Mutating a minibinder against a bacterial DUF6922 protein

The target was a bacterial DUF6922 domain-containing protein.

Target sequence: MQLSNTAFWDVDMAKMDEDQHADFIIARVFQYGLMSDIKAVIKHYDAQTINQALKNYRGLNRQTVNFAKVLGYL

Starting binder: NHLSKAEIAAHVAALRKLAEELAKQLMADPSFTLAQKKEIVSKLFEYLSGVIEDLRDGEITFDEAKRYIAGNMEKLMELARDDQ

Structure prediction before any mutation:
């Protein structure tokens, strides 16, 4: 899975694990990522994983929540 | 804690008109199939309902609501293009 650093300005991306850090990766990408990053996350993770990540993340802005609901993840 | 009842109704009407104009532009766009157009329009109006709720609750301004509707339409179109 290839991601830009747009949503990850404050972390070392080489240390991110797609499985261990899935919740963090998904939430950051949905809130701050490029559309290319959002597409990569949707392709890589199943809907249940995305749903759980977005439910667990505190502080999603309202437009991100509305967008995720429309796509069926919330 | 926000706009009068009449102001909110006028803003809601303007937001619906904006969504309708964006849907009309999409329907004229030959780069999308009819199935894609129907799905995008359905999701746009579902998103509009959420934006209207946020506006009525005083959580967002009218200018923000307009930007969110237009921005969400762009996102929905981009996702549909990449599926094909």
């Amino acid at each position: 899975m290839q991601l830009s650093n747009t949503a990850f300005w404050d972390v070392d991306m080489a240390k991110m694990d797609e499985d261990q850090h899935a919740d963090f990766i998904i939430a950051r990408v949905f809130q701050y990522g490029l559309m290319s990053d959002i597409k990569a996350v949707i392709k890589h993770y199943d809907a249940q994983t995305i749903n759980q990540a977005l439910k667990n993340y505190r502080g999603l802005n309202r437009q991100t929540v509305n967008f995720a609901k429309v796509l069926g993840y919330l | 804690n926000h706009l009068s009842k009449a102001e909110i109704a006028a803003h809601v009407a303007a937001l619906r008109k904006l969504a309708e104009e964006l849907a009309k532009q999409l329907m004229a766009d030959p780069s999308f199939t009819l199935a894609q157009k129907k799905e995008i329009v359905s999701k746009l109006f579902e998103y509009l309902s959420g934006v209207i709720e946020d506006l009525r609750d005083g959580e967002i301004t009218f200018d923000e609501a307009k930007r969110y509707i237009a921005g969400n339409m762009e996102k929905l179109m981009e996702l549909a293009r990449d599926d094909q």

Structures and binding effects alike came from building and scoring computer models of the interface, not from measurement.

The first variant changed D to E at position 54 and Y to N at position 68. Binder D54 had formed a salt bridge with target R62 and a hydrogen bond with N66, while Y68 lay against target Q63. The pair was inferior by the score, and the starting design remained the reference. No reliable pose emerged, so neither the longer acid nor the missing ring could be singled out.

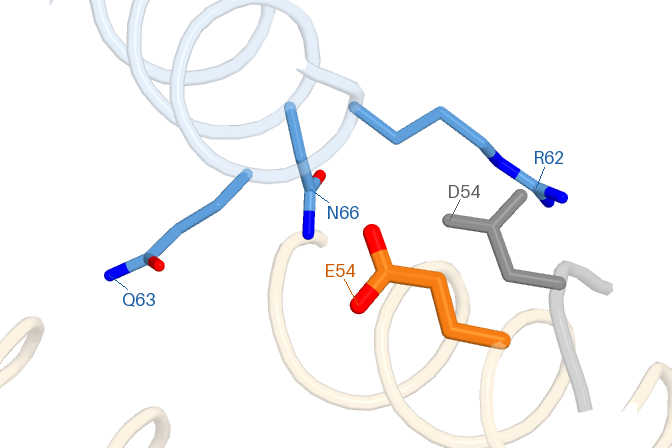
D to E at position 54 near target R62, Q63 and N66, with the old side chain gray, the new one orange and target residues blue. Each close-up shows one of several predicted models, with close polar atoms joined by dashes; the discussion ignores those that don't recur across predictions.

Next came K to R at position 75, in the third helix, where the lysine rested on target M35 and F67. The modelled interface improved greatly, and this became the reference. Arginine kept the same partners, its flat guanidinium perhaps covering them better. Elsewhere, binder I60 met target R62, and binder E59 lost its salt bridge to that residue.

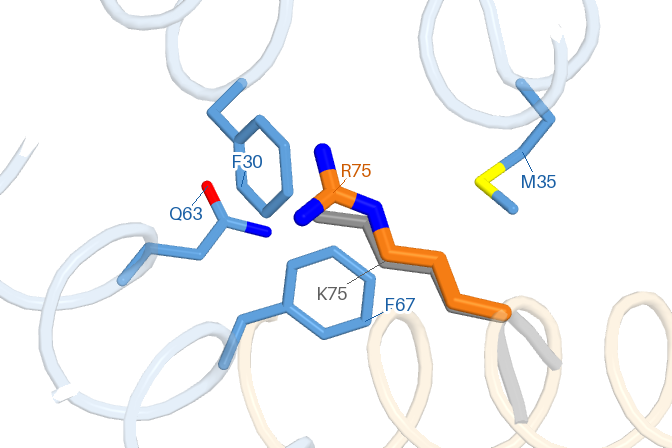
K to R at position 75, with target F30, M35, Q63 and F67.

L to H at position 18, which had no steady target contact, was paired with Y to F at position 68, beside target Q63. This variant was superior by the score, and both mutations were kept. H18 stayed clear of the target and F68 still leaned on Q63. The hydroxyl seemed dispensable, but the contacts did not reveal which mutation helped.

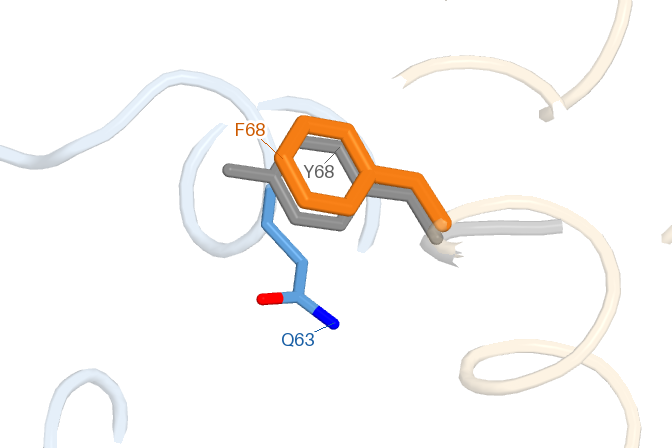
Y to F at position 68, with target Q63.

Another variant combined D to E at position 63, off the interface, with E to D at position 78. Binder E78 had touched target M35 and K39, forming a salt bridge with the lysine. The changes were predicted to be harmless but brought no gain, so the reference stood. D78 gave up the packing and retained the bridge, suggesting that charge mattered more than length.

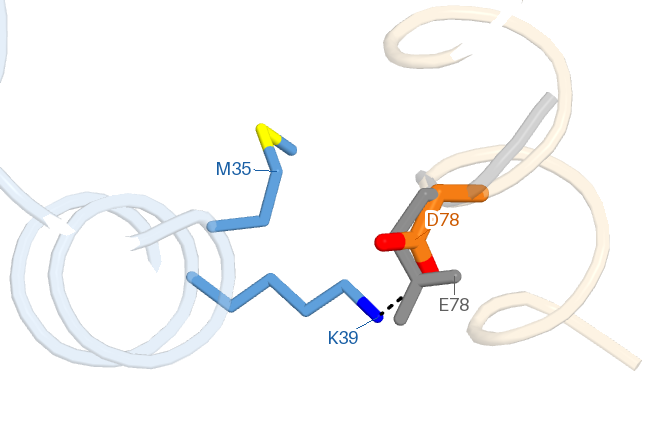
E to D at position 78, with target M35 and K39.

E to D at position 78 was then joined by S to K at position 42, where the serine had no stable target partner. The score was essentially unchanged, and neither was adopted. D78 again bridged to target K39, K42 found no partner, and binder E46 slipped off target V70 at no evident cost.

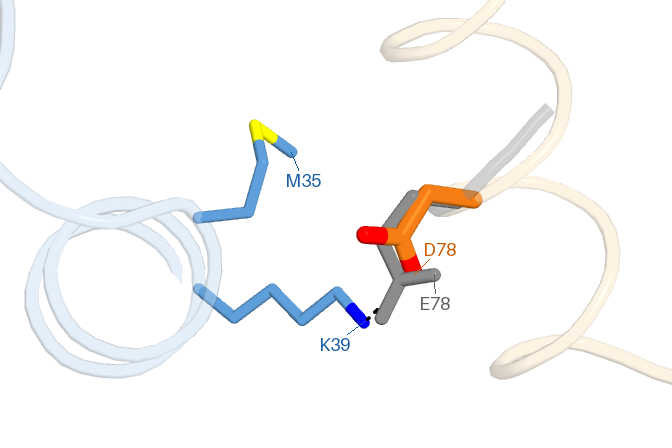
Position 78 changed from E to D, with target M35 and K39.

The same E to D at position 78 was also tried with E to K at position 46, whose glutamate lay on target V70. The modelled interface deteriorated. K46 still touched V70, and D78 kept its bridge. Since D78 had been tolerated in both earlier pairings, the charge reversal was the likelier cause, perhaps because this target face already carried R62 and K69.

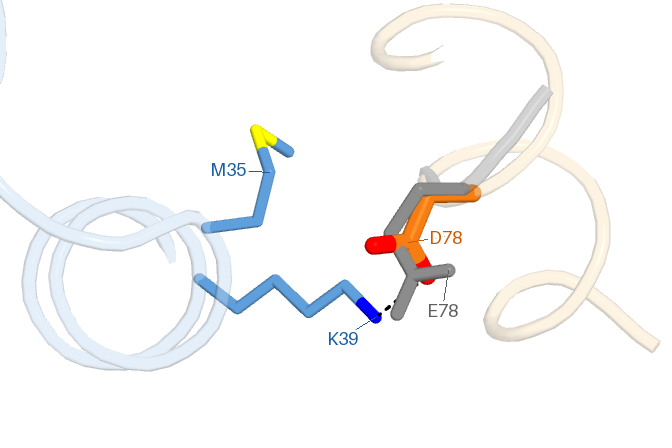
The E to D mutation at position 78, alongside target M35 and K39.

R to F at position 75 came with L to M at position 76. The arginine had covered target M35 and F67, and the leucine only grazed V70 and L71. Together they were predicted to destabilize the complex severely. F75 reached further, adding target I38, K39, I42 and L71, while M76 made no lasting contact. New polar contacts appeared elsewhere, but binder D54 lost its hydrogen bond to N66, I60 left R62, and L79 left M35. The ring may have gained its partners by disturbing the surrounding fit.

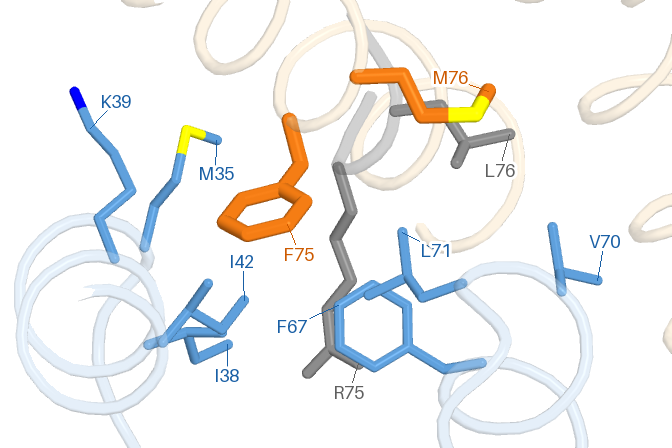
R to F at position 75 and L to M at position 76, with target M35, I38, K39, I42, F67, V70 and L71.

D to S at position 54 and D to K at position 82 replaced acids that had paired with target R62 and K39, respectively. The result was far inferior by the score. S54 hydrogen-bonded to target Q63 instead, and K82 lost touch with the target, plausibly repelled by K39. Binder E53, D57 and E59 formed salt bridges with R62, yet these did not compensate.

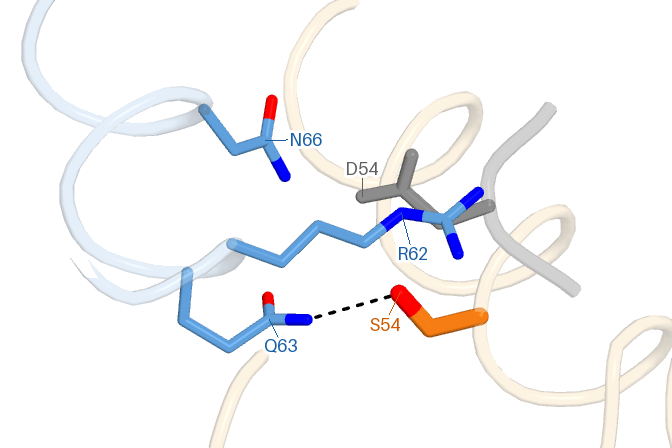
D to S at position 54, with target R62, Q63 and N66.

Y to N at position 47 was combined with E to R at position 78. The tyrosine, in the second helix, had spanned target N66, F67 and V70, and the glutamate had paired with K39. This was predicted to be very harmful, and the binder could not be placed with confidence. Losing the broad ring or putting a positive charge beside K39 could each have contributed.

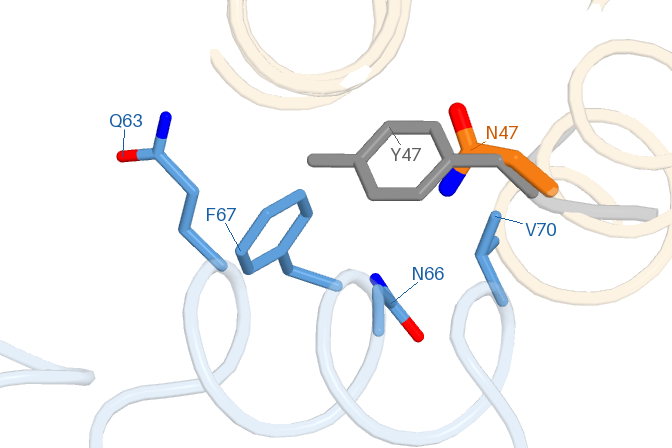
Y to N at position 47, with target Q63, N66, F67 and V70.

The next variant changed R to Y at position 75 and E to F at position 78, both of which had contacted target M35. The modelled interface deteriorated sharply, leaving no trustworthy pose. Rings a helical turn apart may have crowded this patch, and phenylalanine could not replace the salt bridge to K39.

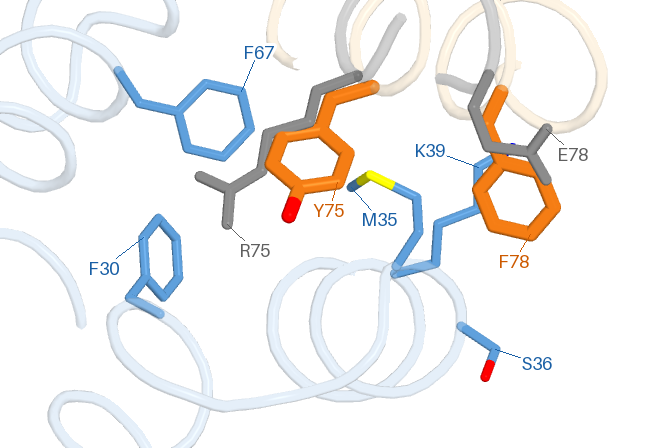
R to Y at position 75 and E to F at position 78, with target F30, M35, S36, K39 and F67.

F to E at position 68, against target Q63, accompanied L to V at position 76, on the fringe of target V70 and L71. By the score, this was much inferior to the reference. E68 stayed on Q63 and gained a salt bridge to R62, while V76 brushed F67 and V70. However, binder Y47 came off target F67 and E59 came off R62, so the new charge pair apparently did not repay the lost packing.

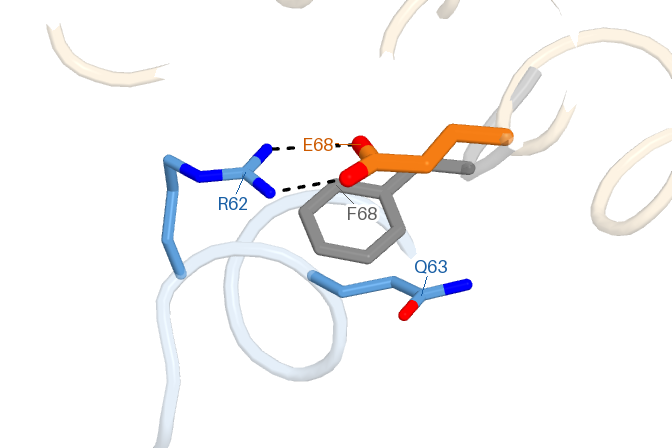
F to E at position 68, with target R62 and Q63.

E to F at position 46, on target V70, was tested with V to D at position 51, which only skimmed target N66. Strong destabilization was predicted. The binder shifted, and although F46 still touched V70 and L76 reached M35, binder Y47 lost N66 and V70, and D54 no longer packed against R62. D51 had no steady partner and may have put a charge in too sheltered a spot, though its effect was not isolated.

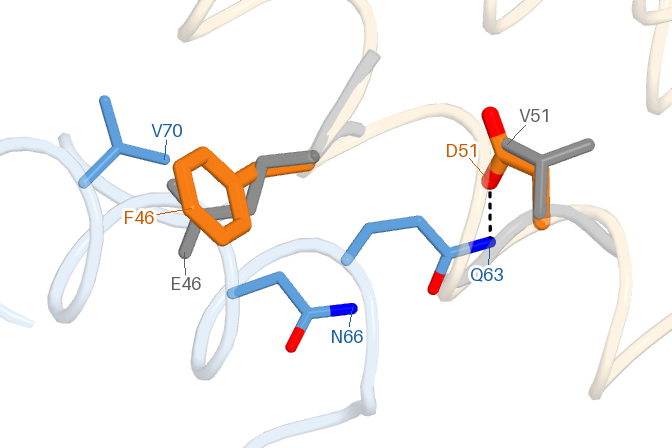
E to F at position 46 and V to D at position 51, with target Q63, N66 and V70 and the old binder laid onto the new pose.

V to L at position 51 then altered that light contact with target N66 alone. The mutation was predicted to be highly harmful, and no dependable pose was found. Leucine is only one carbon larger, so this site probably had little spare room or needed valine's particular shape.

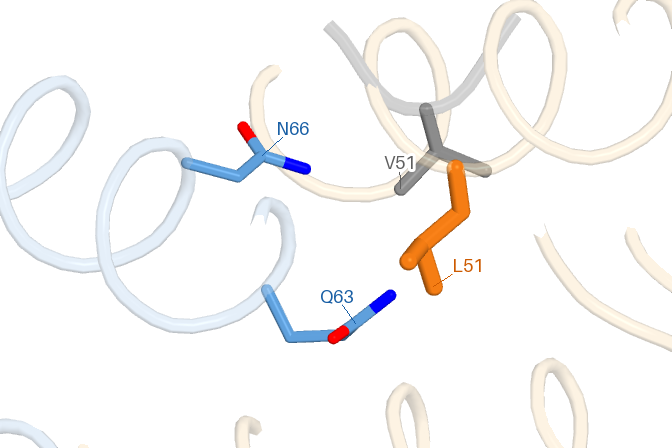
V to L at position 51, with target Q63 and N66.

K to V at position 43 was made with Y to A at position 47. The lysine had been at the margin of target V70 and L71, whereas the tyrosine lay across N66, F67 and V70. The score was far inferior and the pose uncertain. Removing the ring seemed the larger loss, though both changes could have mattered.

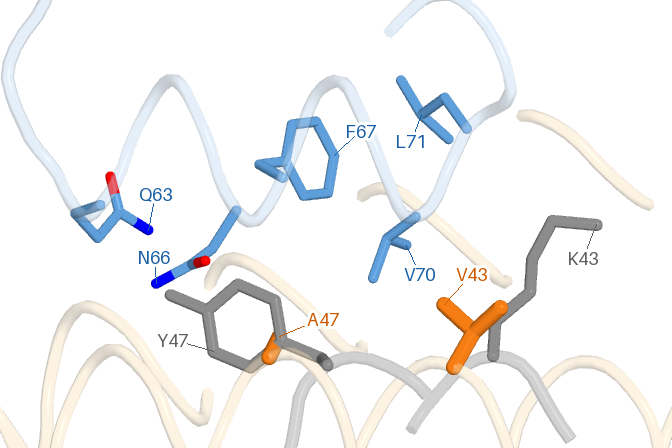
Y to A at position 47 and K to V at position 43, with target Q63, N66, F67, V70 and L71.

Y to V at position 47 and R to L at position 75 changed residues that both touched target F67. The pair was predicted to destabilize the complex greatly, with no convincing placement of the binder. Hydrophobicity alone seemed insufficient, perhaps because these shorter side chains lacked the necessary reach.

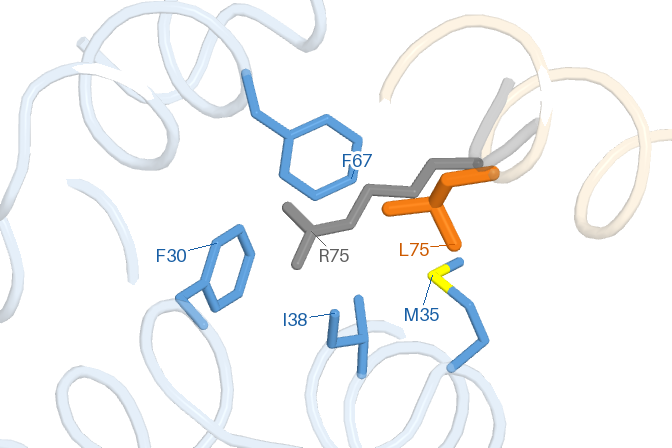
R to L at position 75, with target F30, M35, I38 and F67 and the variant laid onto the earlier design's pose.

S to E at position 31, in a loop, came with G to D at position 71, in the third helix. Neither original residue had consistently touched the target. The combination was predicted to be helpful and became the reference. E31 remained off the interface, while D71 formed a hydrogen bond with target Q63. That bond was a plausible source of the gain, as was replacing a flexible glycine in a helix, but E31 could not be ruled out.

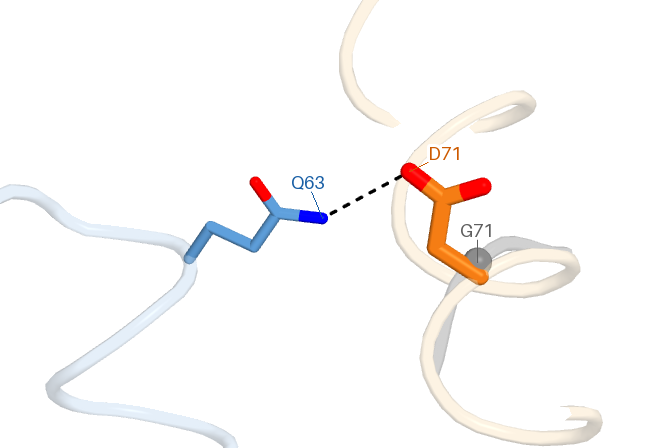
G to D at position 71, with target Q63.

F to N at position 68 then changed only the residue lying on target Q63. The modelled interface deteriorated. Asparagine still touched Q63, but presumably offered less surface than the ring.

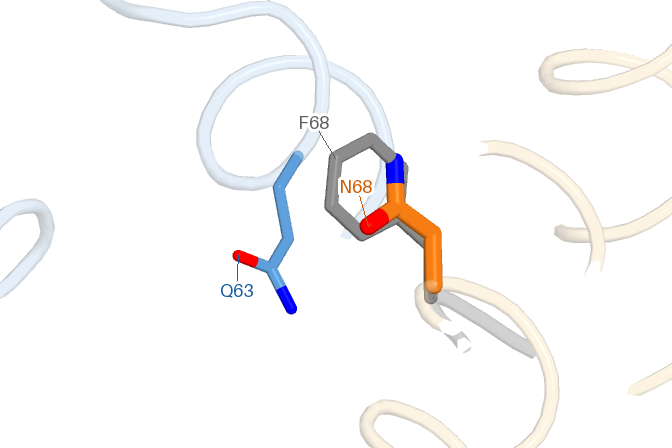
F to N at position 68, with target Q63.

R to K at position 75, on target M35 and F67, was paired with L to M at position 76, at the edge of V70 and L71. The score hardly moved, and the reference was retained. K75 kept the same partners, while M76 settled against target F67, V70 and L71. Given arginine's earlier advantage, the methionine may have offset its loss, or the intervening mutations may have made it less important.

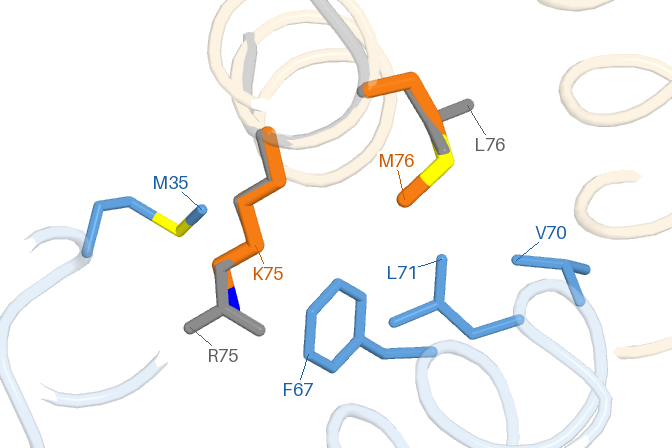
R to K at position 75 and L to M at position 76, with target M35, F67, V70 and L71.

F to S at position 68 again replaced the ring beside target Q63. This was predicted to be harmful. Serine maintained contact, but binder D71 lost its hydrogen bond to Q63, hinting that the ring helped position that glutamine.

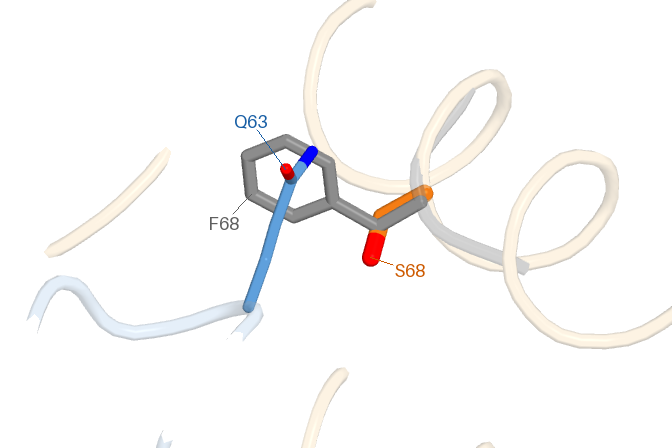
F to S at position 68, with target Q63.

The best design therefore carried L to H at position 18, S to E at 31, Y to F at 68, G to D at 71 and K to R at 75. It was far superior to the start by the score, with a confidently modelled interface.

Final binder: NHLSKAEIAAHVAALRKHAEELAKQLMADPEFTLAQKKEIVSKLFEYLSGVIEDLRDGEITFDEAKRFIADNMERLMELARDDQ

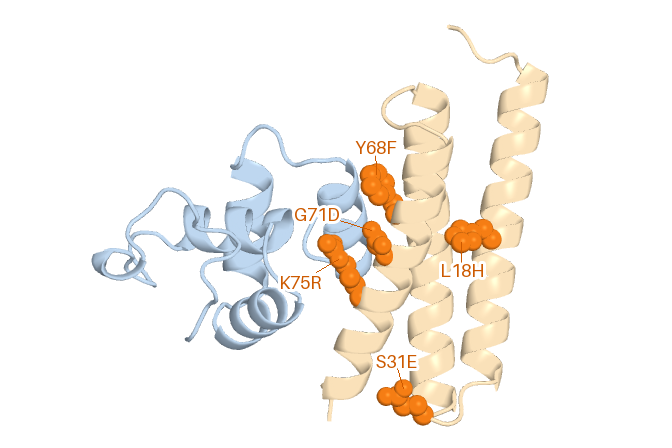
The final complex, with the target pale blue, the binder pale orange and the side chains that differ from the start as orange spheres.

Overall, the predictions favored covering the target's hydrophobic patch with a broad ring at binder position 47, across N66, F67 and V70, and leucine at 79, against M35, F67 and L71. Position 75 suited a long, basic side chain over M35 and F67, preferably arginine, though lysine served alongside M76. Around that patch, the models favored acids: D54 for target R62 and N66, E or D at 78 and D82 near K39, and E46 beside V70. Target Q63 was best met by phenylalanine at 68 and a hydrogen-bonding aspartate at 71.

The predictions argued against replacing V51 or putting small polar residues at 68. From paired mutations, and so less certainly, they also discouraged shrinking Y47, placing rings or leucine at 75, and introducing positive charge at 46, 78 or 82. New contacts were not predicted to help when they came at the expense of the established fit.